# Shaping a minibinder for a Spiroplasma S1 RNA-binding domain-containing protein

The target is an S1 RNA-binding domain-containing protein from Spiroplasma, or possibly one domain of it.

Target sequence: MIKNNDNSVDGNTTDNSMTDVIEENNTKPVSFSVNQEIEVTPTGFKEYGVFCDCGNGYTGLVHISRITTKFVKNVSEYFTIGKPFTAKVIEVHEKTKKLSLSTKEFDLESNNSQN

Starting binder sequence: MPEISPEALEVLLRAERSYRRRGDERRARAIRFVLRVVRGEVKRSEMKRYGLSEEDIYRAHNAIYEFAYERLGLSMDERISLYLEVRRLVEAAN

The two are predicted to dock like this:
């Protein structure tokens, strides 16, 4: 890209905004409350649930029993790593910074439930 | 022949009684079936003969997990360990 101007850059100065967004993440909530609805981001799947980043150093788990009221064959059919979703806080474990979460109240549909 | 741990067996027995006394016969019945499977008395594949669906078996595993939190106050790690032990035994008896 020798001496080409930044005309091909989409979003212009968005890169600096991403850095600023990182700094703003330091204002995450200090604590969580039972029954609170929060936005969380899936980070990994296990046979028994999905682990999520909840912010402020908290890790959350949506256990397979709390994903939906329907039969869940595979946890990964309901979530996509990196795609945020809304969950209800069921348990708060402040000493270990862990949350137990539920999406049962939102009656999620499987990504692969269509035939 | 896999053997259920005494701790898991006690949780299953207490869970069945708790749901039965609450009038949740559907969950209690499903947990009783899980008990028979982990004891080697029946195979998981016989669930339909007992009027149970795949959903009922999943519901039983979930009910045991929730009972362990709700009534026994087990930690999240303990509940996960219990859930996996019971589920693996049931699937192995298929």
């Amino acid at each position: 890209m020798i001496k080409n101007n930044d005309n091909s850059v989409d979003g212009n100065t968005t890169d600096n905004s991403m850095t600023d967004v990182i700094e703003e993440n330091n204002t995450k909530p200090v604590s969580f409350s039972v029954n609170q609805e929060i936005e969380v981001t899936p980070t990994g799947f296990k046979e028994y649930g999905v682990f999520c980043d909840c912010g402020n150093g908290y890790t959350g788990l949506v256990h397979i029993s709390r994903i939906t009221t329907k039969f869940v064959k595979n946890v990964s059919e309901y979530f996509t790593i990196g795609k945020p979703f809304t969950a209800k806080v069921i348990e708060v474990h402040e000493k270990t910074k862990k949350l137990s979460l539920s999406t049962k109240e939102f009656d999620l549909e499987s990504n692969n439930s269509q035939n | 022949m896999p053997e259920i741990s005494p701790e898991a067996l006690e949780v299953l027995l207490r869970a069945e009684r708790s749901y039965r006394r609450r009038g949740d016969e559907r969950r209690a019945r499903a947990i009783r079936f899980v008990l028979r499977v982990v004891r080697g008395e029946v195979k998981r594949s016989e669930m339909k003969r007992y009027g149970l669906s795949e959903e009922d078996i999943y519901r039983a595993h979930n009910a045991i997990y929730e009972f362990a939190y709700e009534r026994l106050g087990l930690s999240m790690d303990e509940r996960i360990s219990l859930y996996l032990e019971v589920r693996r035994l049931v699937e192995a008896a298929n």

All structures and effects on binding here are computed rather than measured, so they may be mistaken.

## The contact face of helices 4 and 5

What happens with E55F and R79Q? The binder's E55, on helix 4, rests against target F71, while R79, on helix 5, forms a salt bridge with target E91.

Result: Predicted affinity falls, and the starting design stays. The candidate cannot be placed reliably on the target, so its contacts are unknown. Neutral glutamine cannot keep the salt bridge, which may account for part of the loss.

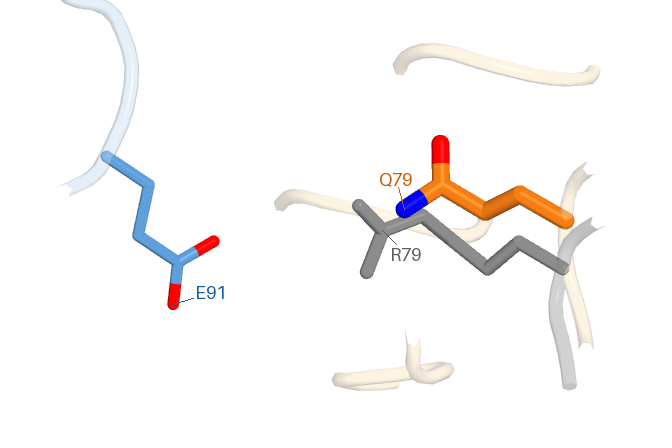
R79Q beside target E91, with the old side chain in gray, the new one in orange and the target in blue. Each close-up shows one of several predicted models, with close polar atoms joined by dashes; the text counts only contacts that most of the models share.

How do E55N, Y65F and R79K fare together? In the starting binder, E55 touches target F71, Y65 lies against target H63, and R79 pairs with target E91.

Result: Predicted affinity falls again, with no dependable binding position. Lysine keeps the charge and phenylalanine keeps the ring, so arginine's shape or tyrosine's hydroxyl may matter, though the change at 55 could equally be responsible.

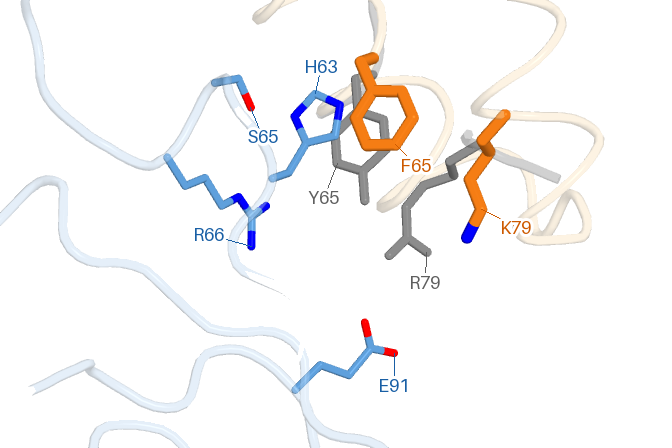
Y65F and R79K with target H63, S65, R66 and E91.

What do E66K and L84Y do? The binder's E66, on helix 4, hydrogen-bonds to target S65 and forms a salt bridge with target R66. Its L84, on helix 5, touches target Y48.

Result: The pair lowers predicted affinity and leaves the complex uncertain. Lysine would bring a positive charge toward target R66, making repulsion plausible, but the bulkier tyrosine may also contribute.

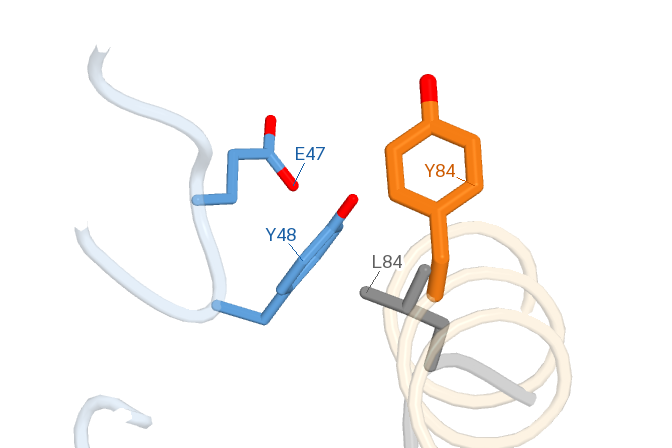
L84Y near target E47 and Y48.

What about R79N and I80A, neighbors on helix 5? The binder's R79 pairs with target E91, and I80 nestles against target Y48 and L61.

Result: Predicted affinity falls, so the starting binder remains the best design so far. No clear arrangement emerges. Both side chains become shorter, probably giving up a charge pair and some hydrophobic contact at once.

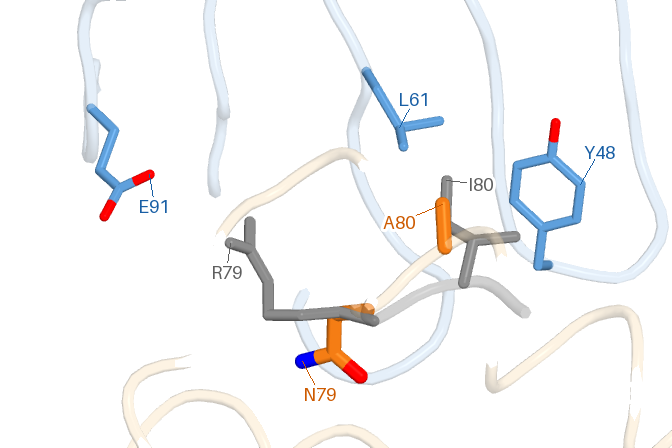
I80A and R79N with target Y48, L61 and E91.

## Along the target's strands

What follows from Y69L, M76E and E78H? The binder's Y69, on helix 4, touches target E91. On helix 5, M76 lies across target L61, K98 and S100, while E78 has no lasting target contact.

Result: Predicted affinity rises sharply, and all three changes are carried forward. L69 now meets target I90. E76 still touches target L61 and adds a hydrogen bond to target S100, despite sitting near the similarly charged target E91. H78 finds no steady partner, and binder Y58 loses its packing against target V72. The hydrophobic pairing and the new hydrogen bond are plausible gains, but no single change can take the credit.

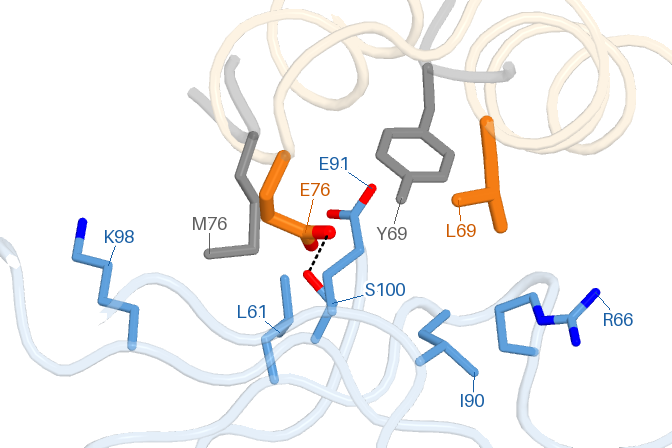
M76E and Y69L among target L61, I90, E91, K98 and S100.

## Around the target's helix and loops

How does the binder respond to E55W, N62L and Y65L, all on helix 4? Its E55 contacts target F71, N62 contacts target S65, and Y65 now leans on target H63 and R66.

Result: There is a steep fall in predicted affinity, and the binder's placement becomes unreliable. Possible causes include crowding by tryptophan, the loss of a polar neighbor for target S65, and the removal of a ring beside target H63.

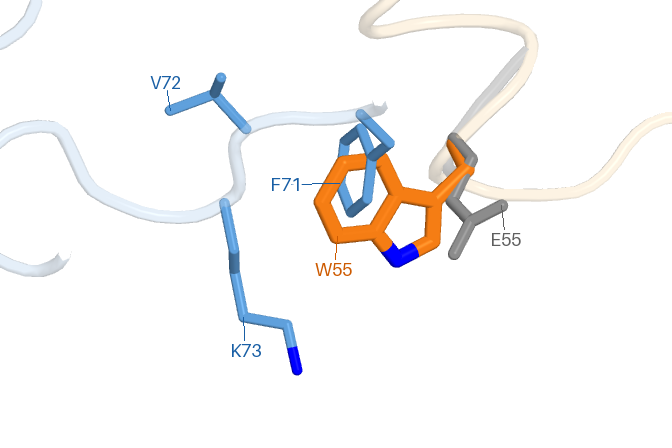
E55W laid onto the earlier design's pose, near target F71, V72 and K73.

Where do I80W and R88K lead? On binder helix 5, I80 sits against target Y48 and L61, and R88 forms a salt bridge with target E47.

Result: Predicted affinity falls far, with no trustworthy model of the complex. Lysine preserves the charge, so suspicion rests more on the large tryptophan. Together with the earlier alanine candidate, this suggests that position 80 suits a medium-sized side chain, although neither change is tested alone.

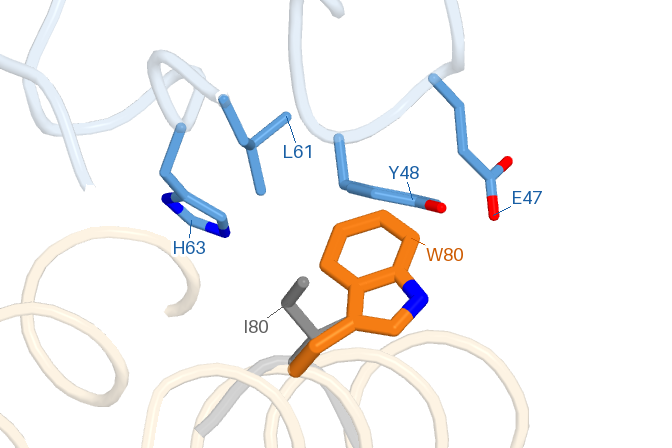
I80W overlaid on the earlier design's pose, with target E47, Y48, L61 and H63.

What is the effect of E66N, Y83H and R87N? The binder's E66 touches target S65 and pairs with target R66 and K104. On helix 5, Y83 lies against target Y48 and H63, while R87 only grazes target E47.

Result: Predicted affinity falls, and the candidate is set aside. N66 hydrogen-bonds to target R66, H83 touches target Y48 and hydrogen-bonds to target H63, and N87 remains at the fringe of target E47. Binder Y58 gains contact with target I64 and V72. These additions may not make up for the lost salt bridges and the smaller ring at 83.

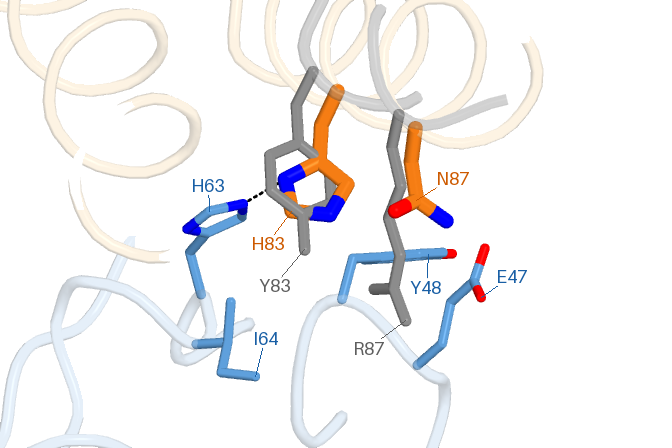
Y83H and R87N with target E47, Y48, H63 and I64.

What if the changes are E66L and D77S? The binder's E66 pairs with target R66 and K104 beside target S65, and D77, on helix 5, pairs with target K98.

Result: A large fall in predicted affinity follows, and the new contacts cannot be read with confidence. Both changes remove an acid facing positive target residues, so lost charge pairing is the likely reason.

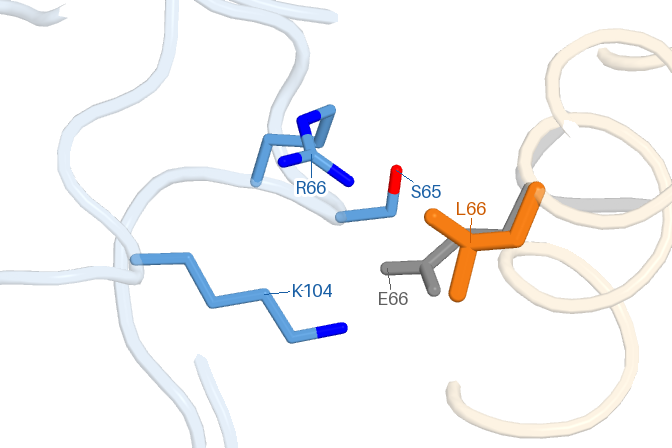
E66L beside target S65, R66 and K104.

How do E55A and L84V compare with the best design so far? The binder's E55 rests on target F71, and L84 touches target E47 and Y48.

Result: Predicted affinity falls sharply, and no convincing bound position is found. The shorter side chains may fail to reach the target loops at the edges of the site.

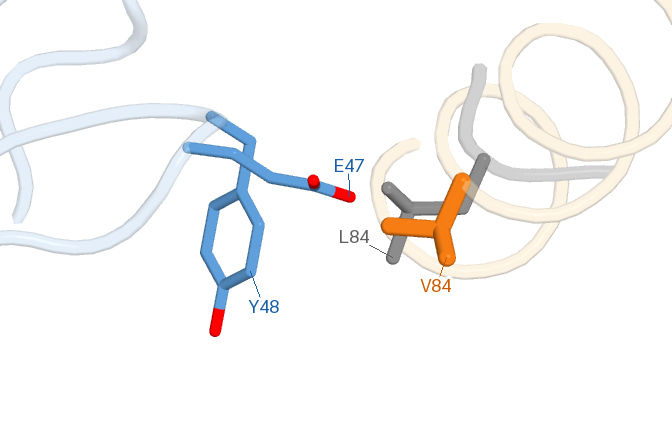
L84V next to target E47 and Y48.

## The binder's periphery and the target's F71 loop

What comes of S18E and L74K? The binder's S18, on helix 1, makes no regular target contact, and L74, in a loop, just brushes target E91.

Result: Predicted affinity rises, making this the best design so far. Neither new side chain holds on to the target. Elsewhere, binder Y58 gains contact with target I64 and V72, plus a hydrogen bond to the V72 backbone, while binder L84 loses touch with target E47. Any benefit seems indirect, and the contacts do not show how it arises.

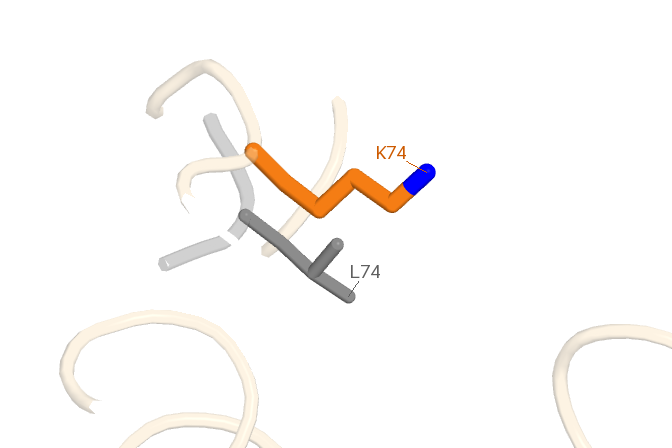
L74K, with no target residue close enough to draw.

What do E55K and R79V bring? The binder's E55 touches target F71, and R79 now has both a salt bridge to target E91 and a hydrogen bond to target S100.

Result: Predicted affinity falls steeply, leaving the bound arrangement in doubt. Valine can make neither of arginine's polar interactions, a likely cost, though the charge reversal at 55 may add to it.

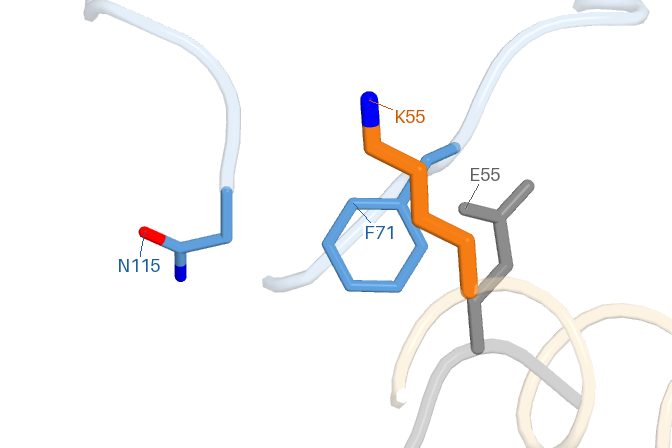
E55K with target F71 and N115.

How do L13R and R59F play out? The binder's L13, on helix 1, has no stable target contact, while R59, on helix 4, hydrogen-bonds to the backbone of target T69.

Result: This candidate raises predicted affinity, and both changes are kept. F59 lies against target T69 and K70, R13 has no steady partner, and binder R88 regains a salt bridge with target E47. A ring covering the loop may be worth more than an exposed hydrogen bond, but an indirect effect of R13 remains possible.

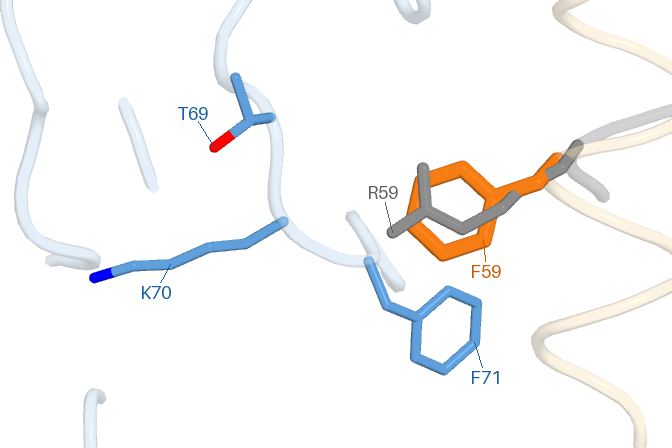
R59F beside target T69, K70 and F71.

What happens with Y58W, N62Y and Y83L? On binder helix 4, Y58 sits among target I64, F71 and V72 and hydrogen-bonds to the V72 backbone, while N62 touches target S65. Binder Y83 meets target Y48 and H63.

Result: Predicted affinity falls a long way, and the binder cannot be positioned with certainty. Two larger side chains may crowd helix 4 away from the target, while leucine at 83 gives up a broad aromatic surface.

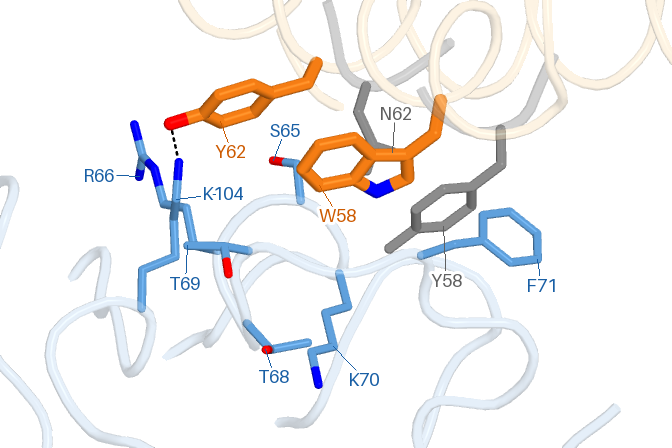
Y58W and N62Y near target S65, R66, T69, K70 and F71.

## Binder helices 3 and 4

What do R44Y and M47A do on binder helix 3, where neither original residue has a consistent target contact?

Result: The fall in predicted affinity is large. The new residues also lack steady target contacts. Binder E54 gains contact with target F71, and binder R88 loses its salt bridge to target E47. These shifts do not readily explain so large a loss, which might instead involve the binder's own fold.

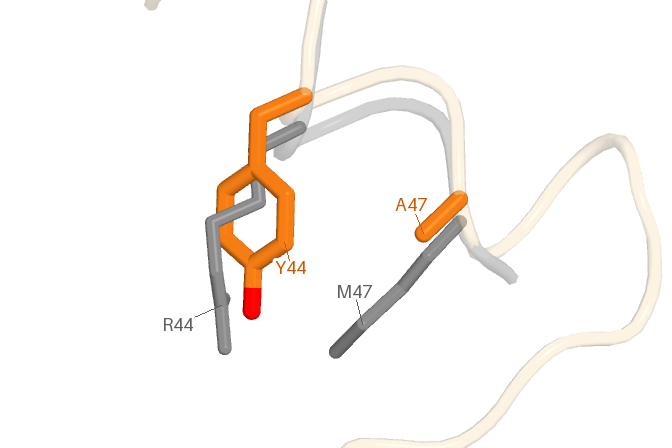
R44Y and M47A, with no target residue near enough to show.

What if F59R and L69Y restore two starting residues? The binder's F59 covers target T69 and K70, and L69 touches target I90.

Result: Predicted affinity falls sharply, so F59 and L69 stay. R59 again hydrogen-bonds to the backbone of target T69, and Y69 touches target I90 and E91. Binder E54 picks up target F71, but binder E66 loses its salt bridge to target K104. At least one of the two nonpolar residues appears to matter, perhaps by seating helix 4 better.

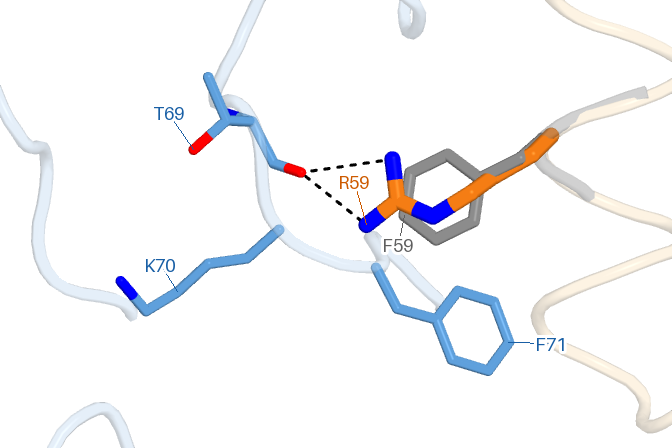
F59R with target T69, K70 and F71.

How does a candidate with E55F and Y58F fare? The binder's E55 touches target F71, while Y58 contacts target I64, F71 and V72 and hydrogen-bonds to the V72 backbone.

Result: Predicted affinity falls, and neither change is kept. F55 still meets target F71, and F58 keeps the same neighbors but loses the hydrogen bond. The missing hydroxyl is a plausible cause, though replacing E55 may also carry a cost.

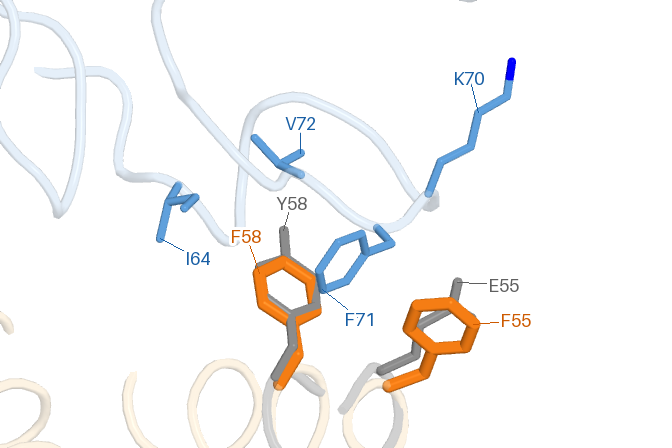
Y58F and E55F among target I64, K70, F71 and V72.

## The whole interface

The best design overall carries L13R, S18E, R59F, Y69L, L74K, M76E and E78H. Its predicted affinity is far above that of the start, and its interface is modelled with confidence.

Final binder sequence: MPEISPEALEVLRRAEREYRRRGDERRARAIRFVLRVVRGEVKRSEMKRYGLSEEDIYFAHNAIYEFALERLGKSEDHRISLYLEVRRLVEAAN

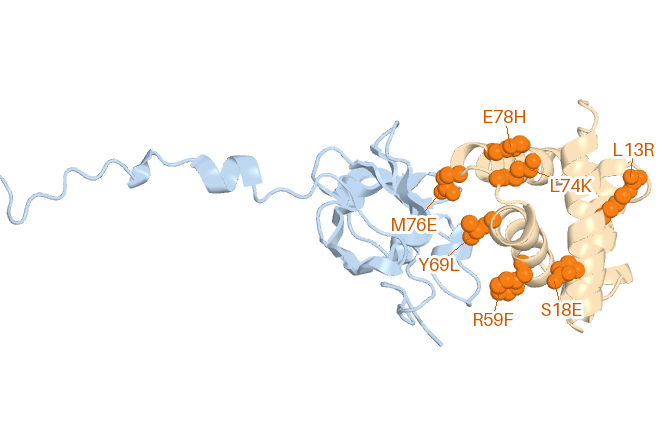
The final complex, with the target in pale blue, the binder in pale orange and the side chains that differ from the start as orange spheres.

Binder helices 4 and 5 carry the interface, though preferences at single positions are inferred from grouped changes. On helix 4, the predictions favor tyrosine at 58 to reach the backbone of target V72, phenylalanine at 59 against target T69 and K70, and leucine at 69 against target I90. They also favor keeping the binder's E55 beside target F71, the small polar N62 beside target S65, the aromatic Y65 beside target H63, and an acid at 66 facing target R66 and K104.

On helix 5, they favor glutamate at 76 for target S100 and arginine at 79 for target E91. The binder's I80, Y83 and L84 provide a largely hydrophobic surface for target Y48, with its R88 pairing with target E47.

The predictions argue against removing the charges at binder positions 66 and 79, enlarging 58 and 62 together, or resizing 80 and 84. They also call for care away from the interface, where changes move predicted affinity in both directions.